# Antibody contacts with a Streptomyces ANTAR domain-containing protein

The target, an ANTAR domain-containing protein from Streptomyces, poses a problem of mixed chemistry. Its helices and loops put greasy side chains beside hydroxyls, backbone groups and charges. A binder has to cover the nonpolar surface while compensating any polar group that it strips of water.

Target sequence: MREQLDQDHDMHIAPSGPEAPAQPEPGLNGEVAALRSEIEGLRTALSSRPVIDIARGILIASTPCTSSQAWQTLVSASQESNIKLRDIAHQLVESFHGIPLPPATRRALQTAIRHTRAR

The starting antibody Fv: VH: DVQLQESGPGLVKPSQSLSLTCTVTGYSITSPAPYNWIRQFPGNKLEWMGYIDNLGLIEYNPSLKSRISITRDTSKNQFFLQLNSVTTEDTATYYCAISGRSTSYWGQGTLVTVSA VL: DIVLTQSPTIMSVSPGEKVTLTCSASSSVNSKFLYWYQQKPGSSPKVWIYSASNLASGVPARFSGSGSGTSYSLTISSMEAEDAASYFCLQQSGSSFTFGGGTKLELK

Folding the sequences together gives this model.
Amino acid sequence: MREQLDQDHDMHIAPSGPEAPAQPEPGLNGEVAALRSEIEGLRTALSSRPVIDIARGILIASTPCTSSQAWQTLVSASQESNIKLRDIAHQLVESFHGIPLPPATRRALQTAIRHTRAR
Amino acid sequence: DVQLQESGPGLVKPSQSLSLTCTVTGYSITSPAPYNWIRQFPGNKLEWMGYIDNLGLIEYNPSLKSRISITRDTSKNQFFLQLNSVTTEDTATYYCAISGRSTSYWGQGTLVTVSA
Amino acid sequence: DIVLTQSPTIMSVSPGEKVTLTCSASSSVNSKFLYWYQQKPGSSPKVWIYSASNLASGVPARFSGSGSGTSYSLTISSMEAEDAASYFCLQQSGSSFTFGGGTKLELK
């Protein structure tokens, strides 16, 4: 497929792929089914990247930090809370539109900010 | 035009709490930024006290962490400072401020005197 | 915590002289988060230089900023009467902000 994957420059471990898509269509043969599953996985990965980039921008502007610090904050919050990185990012974007951050996410971000910016 | 206005009592007795309001016009406090409290002591020294940001995330100066609280009311476009257990060393001009990278908006400041 | 030291506390300068104000940090600071503020009597502080070397909007070209690590400077190439003010450096490290003690710049 001609889908471009992200480039290497701002590489910190890319967000994990999402959960498996809803039911793949049956193949008239197994090759078509495998390709459809791969396409759905790639689409999910591409759809997740813009929201994560927006969430990084929100953190950069809100708690003044570098792009690297914003990335480390999101990753640390995800790892320490066991909340998927994409879900944290969606919640950050929704909070910009007036939906309060869930308490668990707010605590995870607060802890991650303090840990990633400690000496 | 963006304006910030501090309000609250100008005189507070020792051991009581200092409470201030920052009223913001021309700028939404849901916009990405830290919303800060800063004070300036007699003798000109500045101290950053803390912020609440547009996400509701809060950071305090470690020296004040045990007695400071910063909150907000987005529906009124206001954010608040509470400083507990004040002493005469808390006498200062208190500012609220929105900090951007190349810009900053500060209130005009309000003097709070702590005196018996 | 990082301490920012500004010396001297007061500096008197004649019109047209070059001025250099210094800000020394107790440990290395990120120059992207190093600021200078100007404050005139009766007014709140105003950002003057951001990211160590970038002039804020409306700041005259005679001002410049430089430095890295633990040593930063604000320079006025030729002192004007309107430049008389207090100047503070500010840094962000981690989640907290620290001001220097300030230098009051007076016209001789």

Every structure and outcome here comes from computation, with no affinity ever measured. The prefixes H: and L: mark the antibody's heavy and light chains, numbered sequentially along each, and unprefixed residues belong to the target. Each round tests a mutation against the working design, meaning the best so far. Initially that is the starting Fv, which the model cannot place on the target with confidence.

## CDR-H2 and CDR-H1

In silico, round 1's asparagine in place of H:Leu55 should lower affinity for the target. The mutation exchanges a CDR-H2 hydrocarbon for a polar amide of similar size. Neither version docks convincingly, so no particular contact can be blamed.

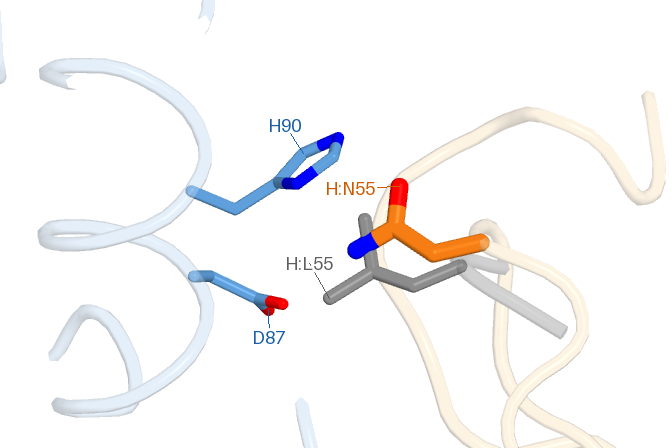
Asparagine in place of H:Leu55 near target Asp87 and His90, with the old binder laid onto the new pose; in close-ups the old side chain is gray, the new one orange and the target blue. Only one of the repeated predictions is pictured each time, with dashes for its possible hydrogen bonds; the description keeps to bonds found in a majority of the models.

The round 2 variant, with threonine in place of H:Leu55, probably binds worse too, going by the prediction. Again there is no reliable pose to read. Both replacements are more polar than leucine, which hints that nonpolar surface is useful here. The leucine stays.

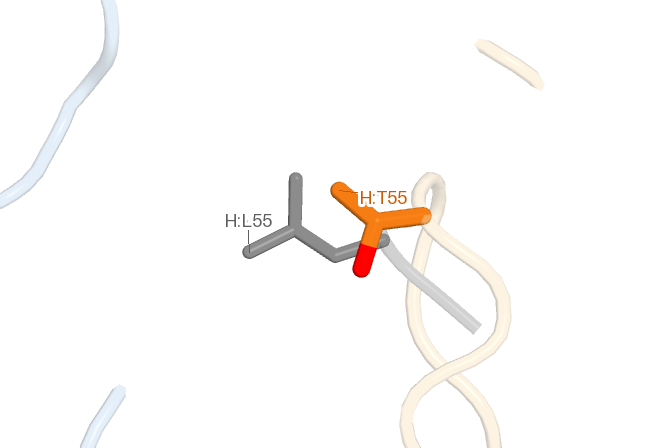
Threonine in place of H:Leu55, with the old binder laid onto the new pose and no target residue close enough to draw.

In round 3, threonine in place of H:Asp53 produces tighter predicted binding than the working design. A credible complex now appears, with this CDR-H2 threonine resting against target Ser62. A carboxylate is expensive to bury without a good partner, so my inference is that a small neutral side chain lets the loop approach at less cost. H:Thr53 is carried forward.

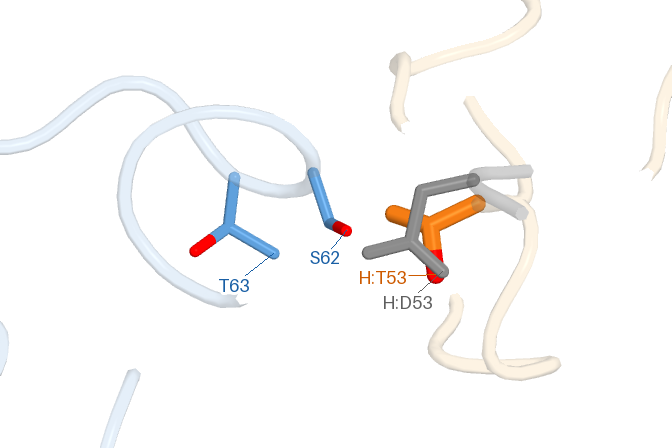
Threonine in place of H:Asp53, with target Ser62 and Thr63.

If I had to sum up the prediction for round 4, glycine in place of H:Ala33, in a word, it'd be worse. Either residue at this CDR-H1 position only grazes Ala61 and Ser62, but with glycine the pose shifts. H:Gly26 gains a backbone hydrogen bond to Asn29, and H:Tyr27 meets Leu28 and Val32. Meanwhile H:Thr53 leaves Ser62, and L:Gln92 loses its hydrogen bond to the Pro64 backbone. Glycine's flexibility may loosen a loop that helps position the antibody.

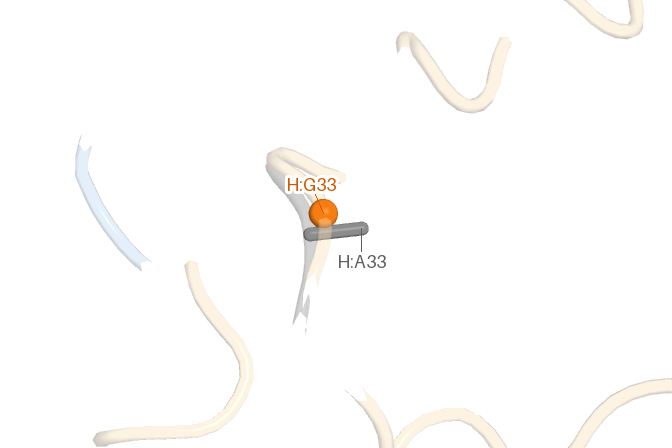
Glycine in place of H:Ala33, with the old binder laid onto the new pose and no target residue near enough to show.

## The light chain and the target's Pro64 loop

Introducing tyrosine in place of L:Phe33 in round 5 lowers predicted affinity. The phenylalanine, in CDR-L1, lies against the target loop residues Pro64, Cys65 and Thr66. Tyrosine keeps the latter two contacts and hydrogen-bonds to the backbone of both, but gives up Pro64. Aromatic rings sit well against proline, and the new bonds, which must compete with water, apparently fail to make up for that loss.

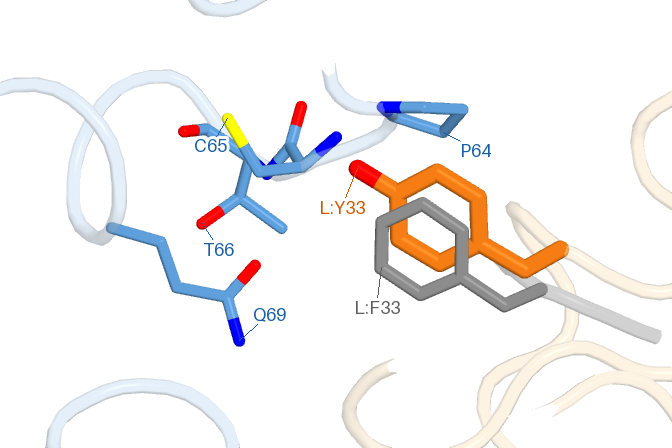
Tyrosine in place of L:Phe33, with target Pro64, Cys65, Thr66 and Gln69.

Round 6 puts asparagine in place of L:Ser93, which in silico should leave affinity about unchanged. This CDR-L3 serine just brushes Arg117, and asparagine adds only glancing contact with Pro64 and Gln69. Elsewhere, H:Leu55 picks up Ser95 and H:Leu57 picks up Gln110, while H:Glu59 loses its hydrogen bond to Gln110. The exchanges seem to cancel, and the working design keeps serine.

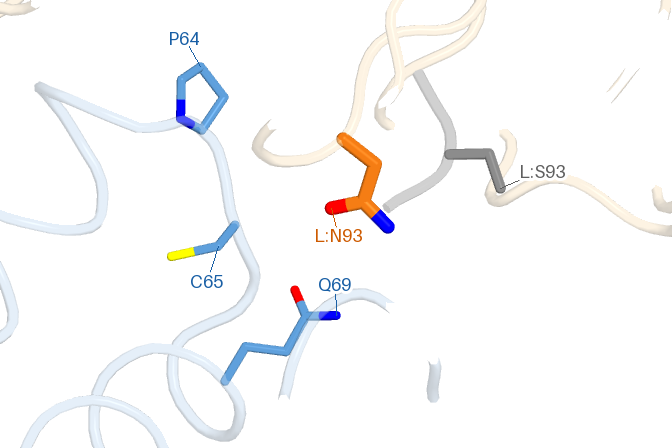
Asparagine in place of L:Ser93 near target Pro64, Cys65 and Gln69, with the old binder laid onto the new pose.

With lysine in place of L:Phe33, the round 7 variant is predicted to bind far worse. The ring that covered Pro64, Cys65 and Thr66 becomes a flexible, charged chain, and the model no longer settles on a pose. Together with the tyrosine result, this suggests that the uncharged loop prefers a flat, wholly nonpolar partner.

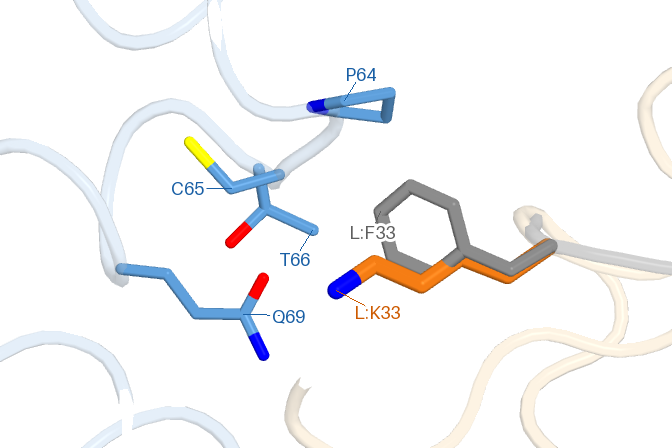
Lysine in place of L:Phe33, with the variant laid onto the earlier design's pose beside target Pro64, Cys65, Thr66 and Gln69.

## The heavy chain along the target helices

Compared with the working design, round 8's arginine in place of H:Pro34 produces looser modelled binding. Arginine still lies against target Pro64, as the CDR-H1 proline does, but the hydrogen bond from L:Gln92 to the Pro64 backbone disappears. Proline restricts its own backbone, so it may supply a loop shape that arginine cannot hold.

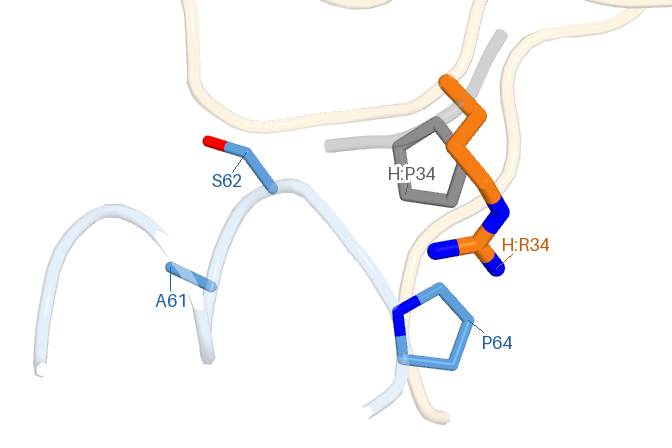
Arginine in place of H:Pro34, with target Ala61, Ser62 and Pro64.

My one-word summary of the prediction for round 9, valine in place of H:Ala33, is neutral. Despite its extra bulk, valine makes the same faint contact with Ala61 and Ser62. H:Pro34 gains packing against Ser62 and H:Leu57 against Gln110, while L:Gly94 loses a backbone hydrogen bond with Arg117. Given the glycine result, having a side chain here may matter more than enlarging it. Alanine stays.

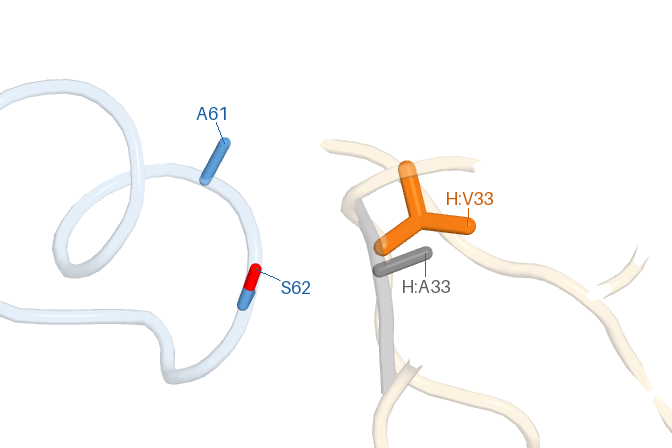
Valine in place of H:Ala33, with target Ala61 and Ser62.

Introducing glycine in place of H:Leu57 in round 10 sharply lowers predicted affinity. This CDR-H2 leucine leans on Arg106 in a target helix, and without it there is no trustworthy pose. Arginine has a hydrocarbon stem that a leucine can cover. Glycine removes that cover and also frees the backbone, and this round cannot separate the two effects.

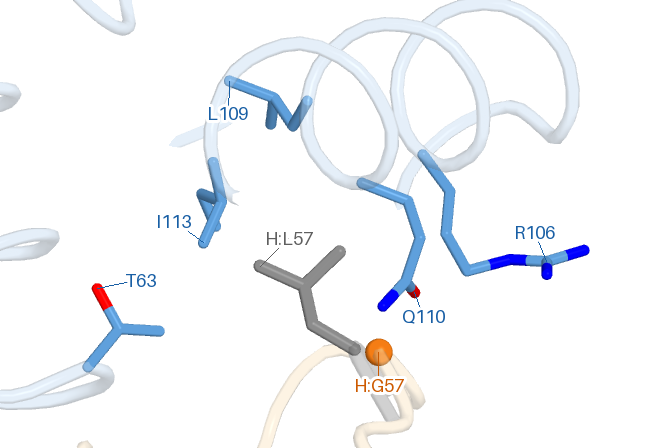
Glycine in place of H:Leu57, with the variant laid onto the earlier design's pose near target Arg106, Leu109, Gln110 and Ile113.

## CDR-L3 and the heavy-chain loops

In silico, isoleucine in place of L:Gly94, the round 11 mutation, should raise affinity. Glycine offers only a backbone hydrogen bond with Arg117. Isoleucine nestles against Thr63, Cys65 and Ile113, and its backbone bonds with that of Pro64 instead.

There are costs: H:Pro34 eases off Pro64, L:Phe33 leaves Thr66, and H:Glu59 loses its hydrogen bond to Gln110. A branched hydrocarbon bridging the target's loop and helix evidently outweighs them, perhaps helped by a stiffer CDR-L3. L:Ile94 joins H:Thr53 in the working design.

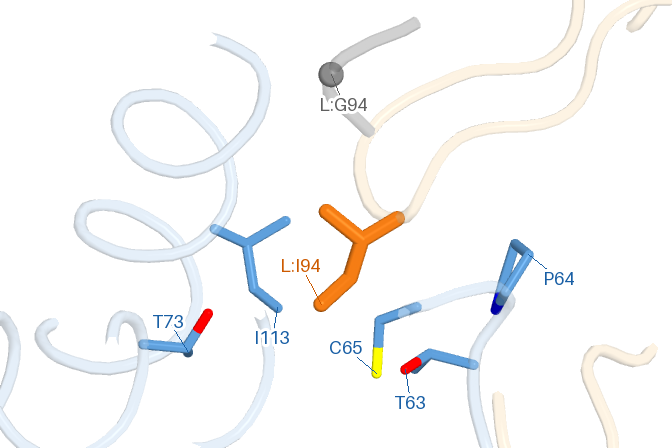
Isoleucine in place of L:Gly94 among target Thr63, Pro64, Cys65, Thr73 and Ile113, with the old binder laid onto the new pose.

The round 12 variant, carrying serine in place of H:Leu57, is expected to bind far worse. In the current working design the leucine sits against Leu109, and serine leaves the docking uncertain. Serine lacks glycine's unusual backbone freedom yet also fares very poorly, so missing hydrophobic bulk is the simplest explanation for both.

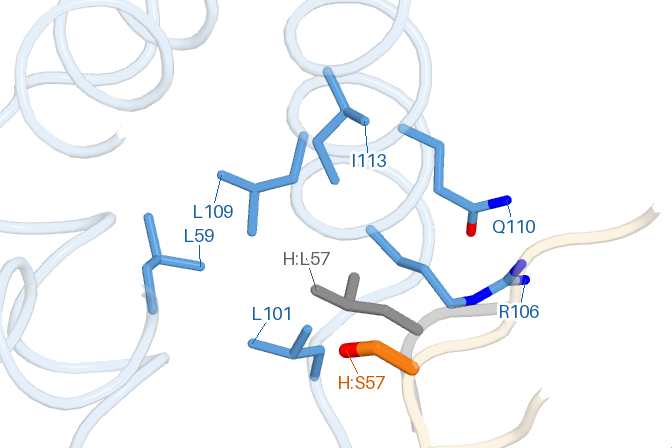
Serine in place of H:Leu57, with the variant laid onto the earlier design's pose near target Leu101, Arg106, Leu109 and Ile113.

In round 13, phenylalanine in place of H:Ser99 produces looser predicted binding than the working design. Neither residue at this CDR-H3 position keeps a consistent contact with the target. Elsewhere, H:Tyr51 gains Pro64, L:Phe33 trades Pro64 for Thr66, and L:Ile94 trades Thr63 for Gln69. The effect looks indirect, possibly because the large ring nudges neighbouring loops.

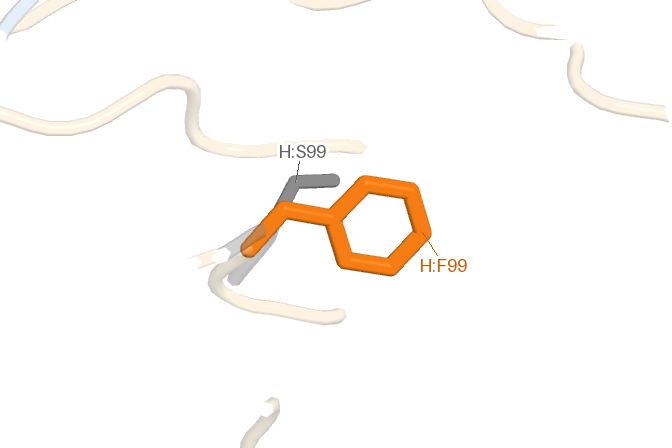
Phenylalanine in place of H:Ser99, with no target residue within drawing range.

For round 14, serine in place of H:Pro34, the prediction in a word is worse. Proline now touches Ser62 and Pro64 only lightly, and serine keeps just the Ser62 contact. So small a change explains little. Since both a long and a short replacement lose ground, I suspect that proline's constraint on CDR-H1 is what counts.

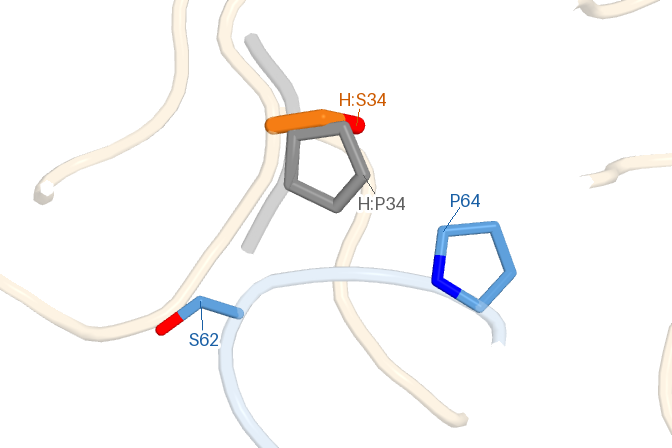
Serine in place of H:Pro34, with target Ser62 and Pro64.

Introducing threonine in place of H:Glu59 in round 15 raises predicted affinity. The CDR-H2 glutamate forms a salt bridge with Arg114, whereas threonine merely skims Ile113, and L:Ile94 gains contact with Thr116. Exposed salt bridges often contribute little once dehydration is paid for. A shorter, neutral residue may also suit the nonpolar surroundings of Ile113, although the contacts don't settle this. The mutation is kept.

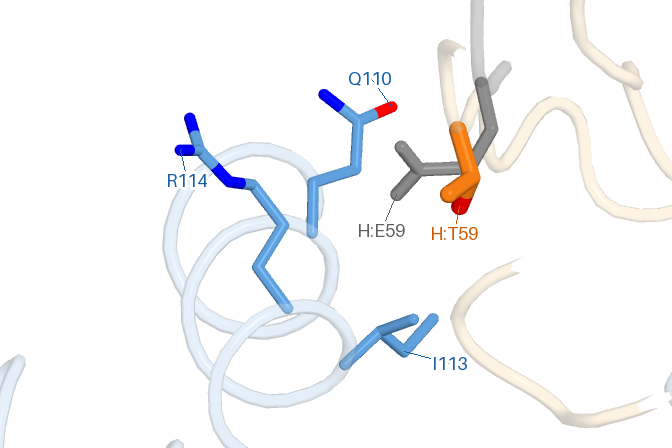
Threonine in place of H:Glu59, with target Gln110, Ile113 and Arg114.

## The assembled interface

The best design overall combines H:Thr53, H:Thr59 and L:Ile94. It is predicted to bind far better than the starting Fv, and its interface is modelled with confidence.

Final sequence: VH: DVQLQESGPGLVKPSQSLSLTCTVTGYSITSPAPYNWIRQFPGNKLEWMGYITNLGLITYNPSLKSRISITRDTSKNQFFLQLNSVTTEDTATYYCAISGRSTSYWGQGTLVTVSA VL: DIVLTQSPTIMSVSPGEKVTLTCSASSSVNSKFLYWYQQKPGSSPKVWIYSASNLASGVPARFSGSGSGTSYSLTISSMEAEDAASYFCLQQSISSFTFGGGTKLELK

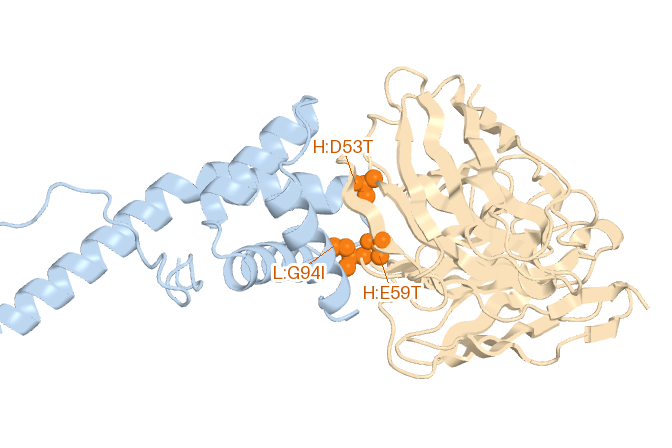
The whole final complex, with the target pale blue, the binder pale orange and the side chains that differ from the start as orange spheres.

## What this target wants from a binder

On the helices, the predictions favor leucines in CDR-H2. H:Leu57 covers Leu101, Arg106 and Leu109, while H:Leu55 covers Ile58, Ser62, Ser95 and Phe96. Around Ser62 they favor a small neutral residue, H:Thr53, beside the hydrogen bond from H:Asn54. H:Pro32 against Ala61 and Phe96, and the H:Ile58 backbone bond to Gln110, complete this side, though neither position is tested.

At the Pro64 loop, they favor a plain aromatic ring, L:Phe33, and a branched hydrophobe, L:Ile94. The isoleucine reaches Thr63, Cys65, Ile113 and Thr116 while bonding backbone to backbone with Pro64. The untested L:Gln92 and L:Phe97 also press on Pro64, and L:Ser95 meets Ile113.

The predictions disfavor the acids at H:53 and H:59 relative to threonine, polar replacements at H:55 and L:33, glycine at H:33, loss of H:Pro34 and a large ring at H:99. The steepest predicted penalties come from shrinking H:Leu57 or putting lysine at L:33. Overall they favor well-fitted nonpolar contact from loops that hold their shape, even at the price of a hydrogen bond or salt bridge.